# Fitting a helical minibinder to TolA

A surface rich in lysine and arginine poses two problems at once: each side chain ends in a positive charge that needs water or a polar partner, yet has a hydrocarbon stem that can be buried. A 68-residue minibinder faced such a site on the cell envelope biogenesis protein TolA from Bordetella genomosp. 11.

Target sequence: MSIIKLSLSAIALSIPAVTFTAHAQTQAPMTNKEIDAQYRADQKKCDGMKGNEKDVCQKEAKATRDSAKADAKQAKEQAEARHDATKEKRESAYDVAKAKCDTLSGNAKDACMADAKTRYGK

Starting binder: SNKKKEKLKKEFQEELQFFTDYFDEQIEYVRQNGKNRKVAKRIVKQLREQKKQQLAQIKLDAKIVLSD

Predicted starting complex, target first:
Amino acid sequence: MSIIKLSLSAIALSIPAVTFTAHAQTQAPMTNKEIDAQYRADQKKCDGMKGNEKDVCQKEAKATRDSAKADAKQAKEQAEARHDATKEKRESAYDVAKAKCDTLSGNAKDACMADAKTRYGK
Amino acid sequence: SNKKKEKLKKEFQEELQFFTDYFDEQIEYVRQNGKNRKVAKRIVKQLREQKKQQLAQIKLDAKIVLSD
């Protein structure tokens, strides 16, 4: 009981309490498969057209696809950045936990290291 | 590649487990050490909502990163 209280009180968890913002992604963007399927459907709508009208129809379909792909890329980059930031913070916190264990010796050090590895997924 | 995808799946699973343990430890601490029962219940409710939101964000991010 006291060891649990000391561990919780003595461990300064450096992980932020909130990791998403008001602008965080709340829905998955269209997948590339869905975007390409929509693009094929939009292109098919142009098949009955000729000349400049067909060209405009096809360019509009391309612009819609390109915009959707840009949005999906942005969502993926943001998700990757959140993941990378969390992983980096966990690795730094683990390094600190290891350094604290190095102030101990014998069985106390071994127990400290085992706990740190479990806590930080090492 | 499939190797990269499996590594990322494992990393997201580790992230999910880490935040689950983190919030559960915070909730248990408040339950055991809260001096005002009504205030402690409010804080626990807030922590549970934060846990729900954090885990949901990790799951959504995994879906986005691991999709085509």

All structures and binding outcomes here were estimated by computation, and none was measured.

## Trial 1: Y29->E

Y29->E was predicted to be an affinity-neutral replacement and was not kept. Binder Y29, in helix 1, had rested against target L8, whereas the glutamate found no lasting partner and the pose shifted. That contact appeared dispensable.

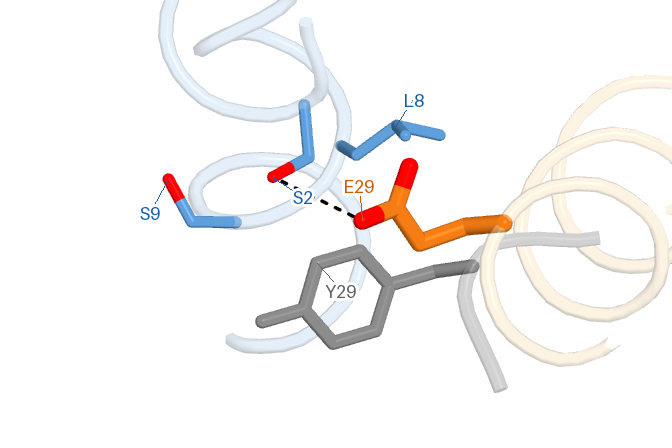
Y29->E near target S2, L8 and S9, with the old side chain gray, the new one orange and target residues blue. Each close-up shows one of several predicted models, with close polar atoms joined by dashes; the description keeps to bonds found in a majority of the models.

## Trial 2: Q53->M

Carrying Q53->M, the binder formed a predicted interaction that about matched the starting design's. Neither side chain at this helix 2 position engaged the target steadily, so the added hydrophobicity probably had nothing to act on. Glutamine stayed.

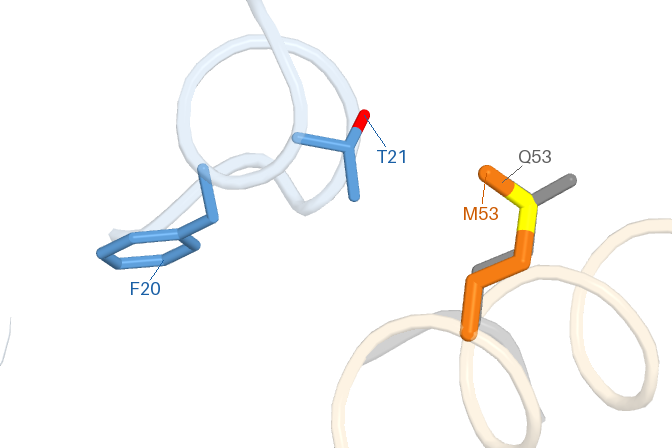
Q53->M with target F20 and T21.

## Trial 3: E11->H, Y29->I, D68->Q

The binder bearing E11->H, Y29->I and D68->Q greatly underperformed the starting design in the predictions. In helix 1, E11 had hydrogen-bonded to target H83 and formed a salt bridge with target K87; histidine only grazed them. I29 lost target L8, the terminal Q68 brushed target N32 and K76, and the shifted pose brought binder Q57 against target Q25. Losing the carboxylate was a plausible cause, though not isolated here.

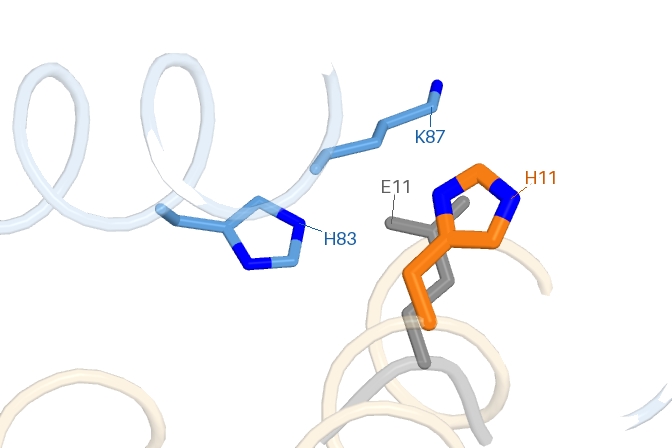
E11->H with target H83 and K87.

## Trial 4: N33->D, V65->F, D68->E

With N33->D, V65->F and D68->E together, the binder was expected to bind less tightly than the starting design. V65, in helix 2, had sat against target A79 and E80, but phenylalanine kept only the latter. Binder E68 gained a hydrogen bond to target N32, and position 33 had no steady contact either way. The ring may have been too bulky, although the grouped replacements left that open.

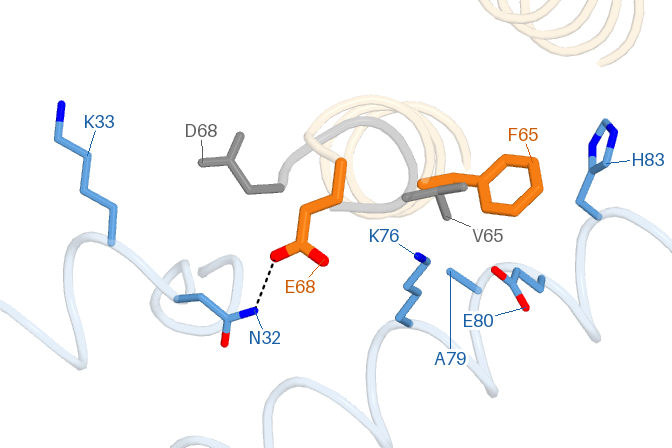
V65->F and D68->E with target N32, K76, A79 and E80.

## Trial 5: L8->F, E11->Q, D61->L

The combination of L8->F, E11->Q and D61->L was computed to be strongly affinity-reducing. The variant could not be placed reliably on the target, so its contacts were unknown. Binder L8 had only skimmed target H83, while binder E11 and D61 had paired with target K87 and R82, respectively. Removing a salt bridge from each helix may have left the binder poorly anchored.

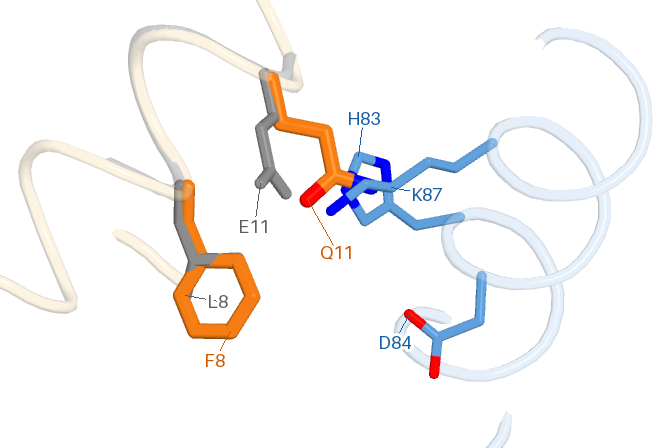
E11->Q and L8->F, laid onto the earlier design's pose, with target H83, D84 and K87.

## Trial 6: E11->Q

Carrying E11->Q alone, the binder had a weaker modelled interaction than the starting design. Glutamine preserved the hydrogen bond to target H83 but lost both packing and the salt bridge with target K87. As the two side chains are similar in size, this pointed to the charge. The drop was smaller than in trial 5, suggesting that L8->F, D61->L or both had added to the harm there.

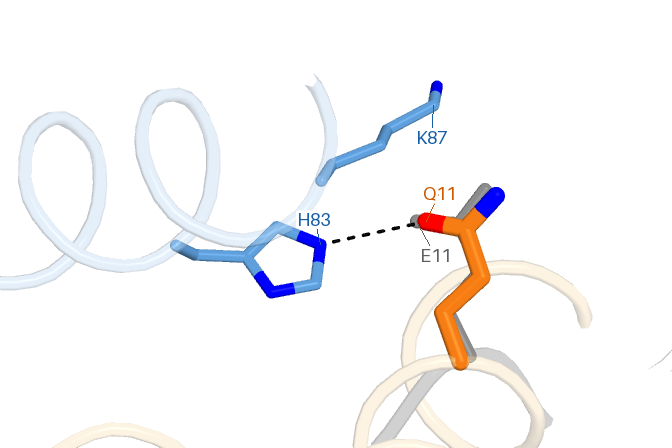
E11->Q with target H83 and K87.

## Trial 7: E15->D

The binder bearing E15->D was predicted to outperform the starting design and became the best design so far. In helix 1, aspartate retained the hydrogen bond to target H83 and the contact with target T86, and added a salt bridge to target R90. As the pose shifted, binder E14, F18 and Q57 gained contacts with target R90, K89 and Q25, respectively. An acid shorter by one methylene apparently let the helix settle more favorably.

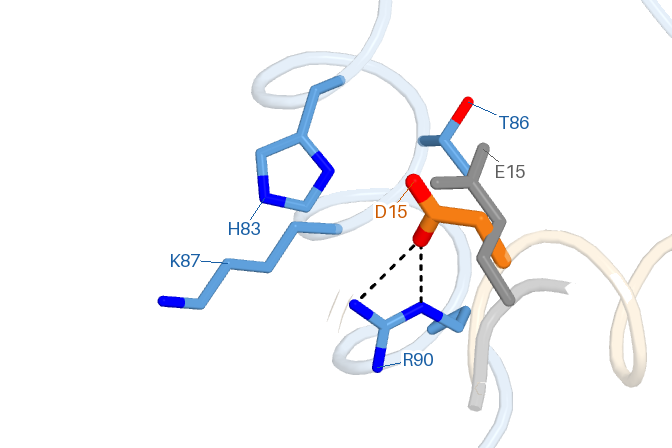
E15->D with target H83, T86, K87 and R90.

## Trial 8: Y22->E

Taken alone, Y22->E was expected to leave binding about as tight as in the best design so far. This helix 1 position traded nonpolar contact with target I15 and V18 for a salt bridge to target R119, and binder I64 lost target Q25 as the pose moved. Gains and losses seemed to cancel, and tyrosine stayed.

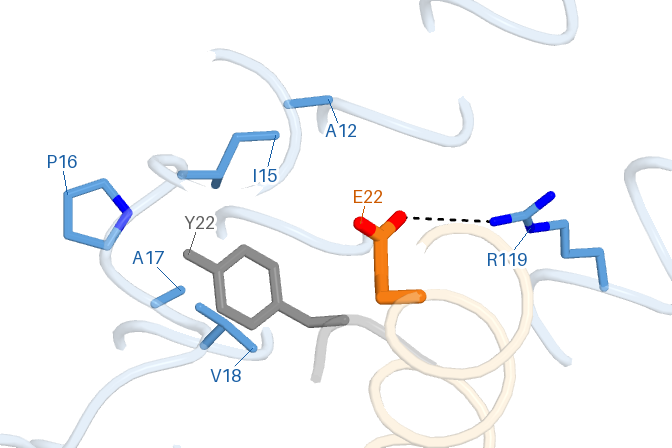
Y22->E with target I15, V18 and R119.

## Trial 9: D15->T, F19->N, Y22->T

Together, D15->T, F19->N and Y22->T were predicted to reduce affinity relative to the best design so far. T15 lost the hydrogen bond to target H83 and offered target R90 a hydrogen bond in place of a salt bridge. The smaller N19 and T22 gave up the rings' packing against target I15, V18 and T86. The pose shifted, and binder E11, E14 and F18 also lost contacts. Lost charge and lost bulk could not be told apart.

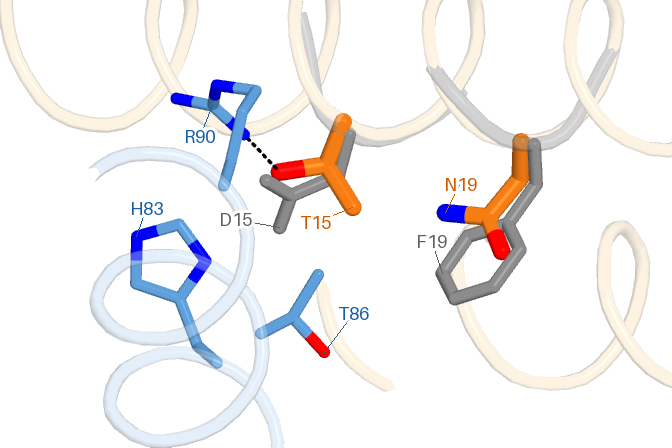
D15->T and F19->N with target H83, T86 and R90, the old binder laid onto the new pose.

## Trial 10: E14->L, F19->Y, D21->F

Carrying E14->L, F19->Y and D21->F, the binder formed a stronger predicted interaction than the best design so far, and all three were carried forward. Along helix 1, L14 lay against target R90 without the former salt bridge, Y19 kept target T86 but left target V18, and F21 covered target R119, which aspartate had hardly reached.

In the new pose, binder Q17 hydrogen-bonded to the backbone of target T118 and R119. Binder E11 switched its salt bridge from target K87 to R90 and lost its hydrogen bond to target H83, while binder I64 left target Q25. Nonpolar cover for the arginines may have helped, but no single replacement could be credited.

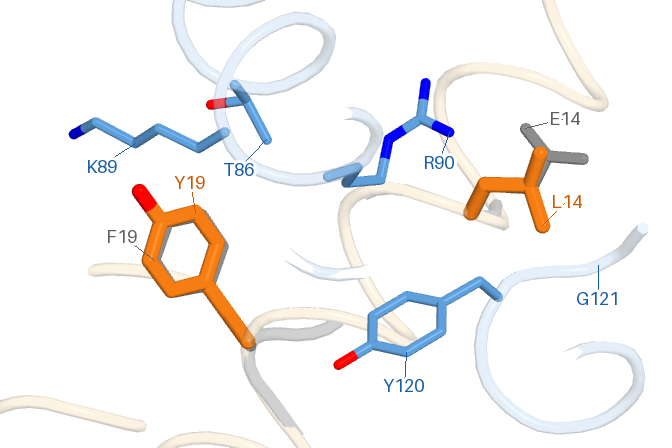
E14->L and F19->Y with target T86, K89, R90 and Y120, the old binder laid onto the new pose.

## Trial 11: Q17->Y, F18->S, R42->N

The binder bearing Q17->Y, F18->S and R42->N was computed to underperform the best design so far. Y17 leaned on target R119 but lost both backbone hydrogen bonds, and serine could not reproduce the reach of binder F18 across target K89, R90 and Y120. Position 42 had no steady contact, and in the shifted pose binder E11 returned from target R90 to K87. The loss at either 17 or 18 could have explained the decline.

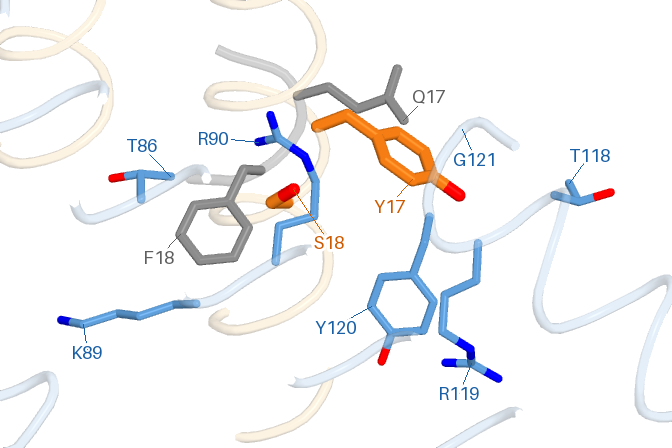
Q17->Y and F18->S with target K89, R90, T118, R119 and Y120.

## Trial 12: Q53->Y

Taken alone, the Q53->Y variant was expected to bind about as tightly as the best design so far. Glutamine had skimmed target T21; tyrosine reached target H23, while binder Q57 lost target A24. The exchange brought no evident benefit and was not kept.

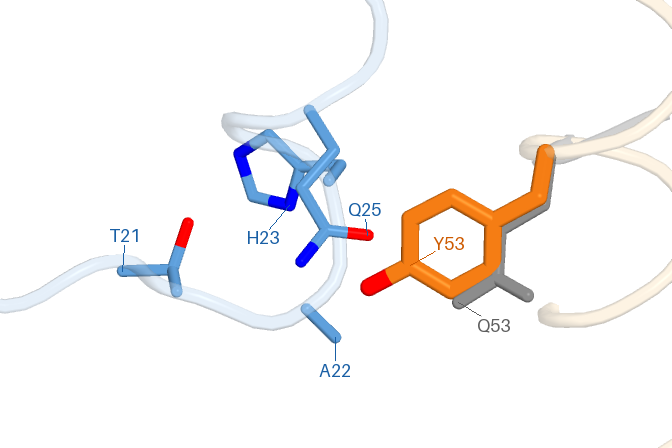
Q53->Y with target T21, A22, H23 and Q25.

## Trial 13: L14->Y, V39->W, D61->Q

The set L14->Y, V39->W and D61->Q was predicted to reduce affinity sharply from the best design so far. Y14 still met target R90 and added target G121, and position 39 remained without a steady partner. In helix 2, Q61 touched target A79 and R82 but lacked the salt bridge, and binder Q57 lost target A24 and R82 as the pose shifted. As in trial 5, neutralizing D61 accompanied a large decline, which implicated its charge without isolating it.

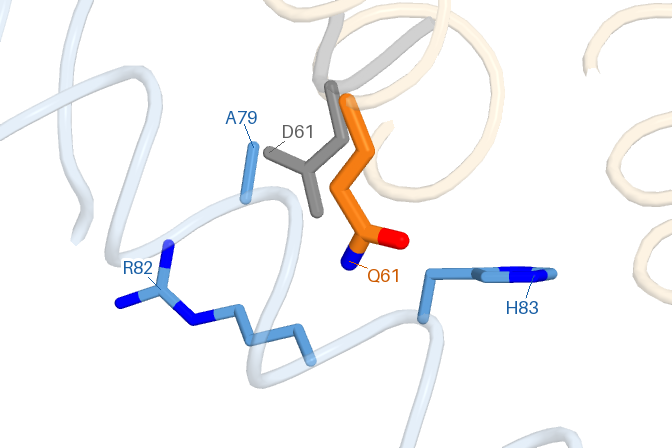
D61->Q with target A79, R82 and H83.

## Trial 14: V65->T

Carrying V65->T, the binder roughly matched the best design so far in modelled binding. Threonine held target A79 but not E80, and binder Q57 lost target A24. A branched side chain of valine's size seemed tolerable here, but valine stayed.

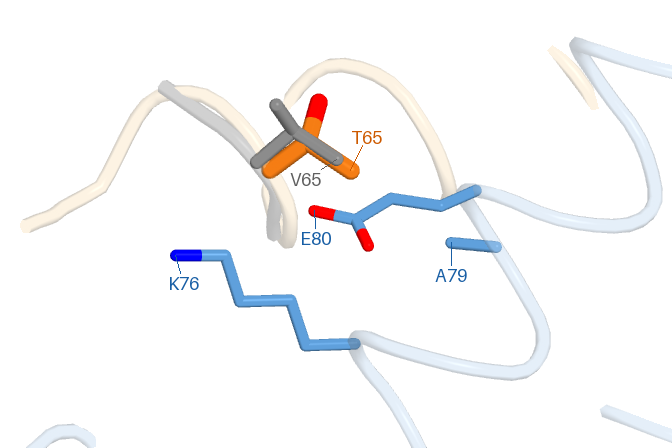
V65->T with target K76, A79 and E80.

## Trial 15: D15->P

The binder bearing D15->P fell far below the best design so far in the predictions. Proline touched target H83 without a hydrogen bond and lost target T86. Both salt bridges to target R90, from binder positions 15 and 11, disappeared. Lacking a backbone amide hydrogen, proline may also have strained helix 1.

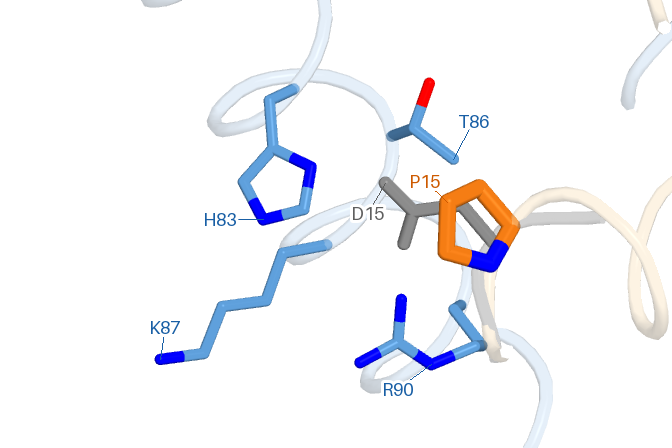
D15->P with target H83, T86, K87 and R90.

## Trial 16: D15->E, F18->Y, Q46->R

With D15->E, F18->Y and Q46->R, the binder was expected to hold the target less tightly than the best design so far. E15 hydrogen-bonded to target H83 and T86 but lost the salt bridge to target R90, and binder E11 came away from target H83. Y18 kept the ring's contacts and added target T86, while position 46 had no steady partner. Trial 7 made the longer acid the likeliest cause.

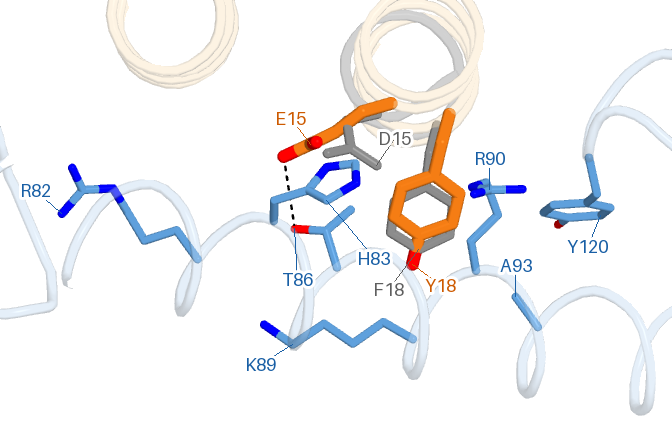
F18->Y and D15->E with target H83, T86, K89, R90 and Y120.

## Trial 17: E11->N, D15->N, Y19->N

Combined, E11->N, D15->N and Y19->N were computed to be affinity-reducing against the best design so far. Both salt bridges to target R90 became hydrogen bonds. N11 moved from target H83 to K87, N15 bonded to the backbone of target H83, and N19 scarcely reached target T86. Binder F18 gained target A93, which apparently did not make up for the missing charges and ring.

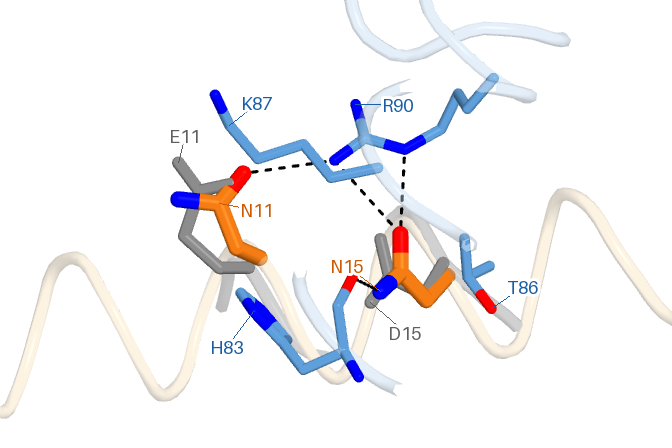
D15->N and E11->N with target H83, T86, K87 and R90.

## The final design

The best design overall came from trial 10 and carried E14->L, E15->D, F19->Y and D21->F. It was predicted to bind far better than the start, with a confidently modelled interface.

Final binder: SNKKKEKLKKEFQLDLQFYTFYFDEQIEYVRQNGKNRKVAKRIVKQLREQKKQQLAQIKLDAKIVLSD

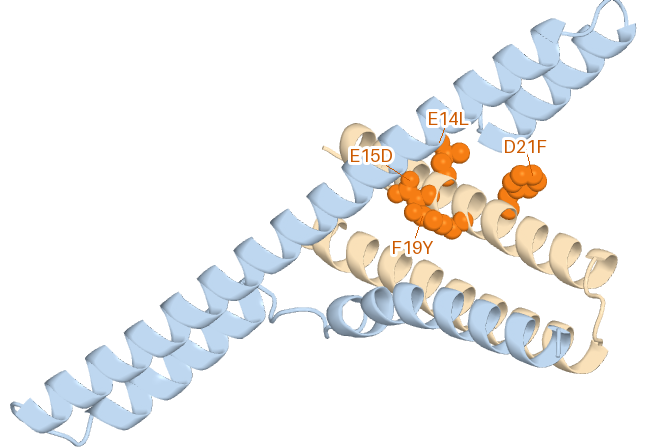
The final complex, with the target pale blue, the binder pale orange and side chains that differ from the start as orange spheres.

## What this target wants from a binder

The predictions favored acids placed against the target's arginines. On binder helix 1, the clearest cases were a short aspartate at 15, reaching target H83, T86 and R90, and a glutamate at 11. On helix 2, binder D61 paired with target R82, though it was only ever replaced in combination.

Around these charges, the favored design supplied packing: binder L14 on target R90, an aromatic ring at 18 across target K89, R90 and Y120, and rings at 19 and 21 on target T86 and R119. Binder Q17 added hydrogen bonds to the target backbone. These preferences all came from grouped replacements. Binder F12, E25, Q57, L60 and I64 also lined the interface but were never varied, and a small branched residue suited position 65.

The predictions argued against neutralizing binder positions 11, 15 or 61, placing proline or a longer acid at 15, and probably against shrinking the rings at 18 and 19 or enlarging 65. Single replacements at 22, 29 and 53 made little predicted difference.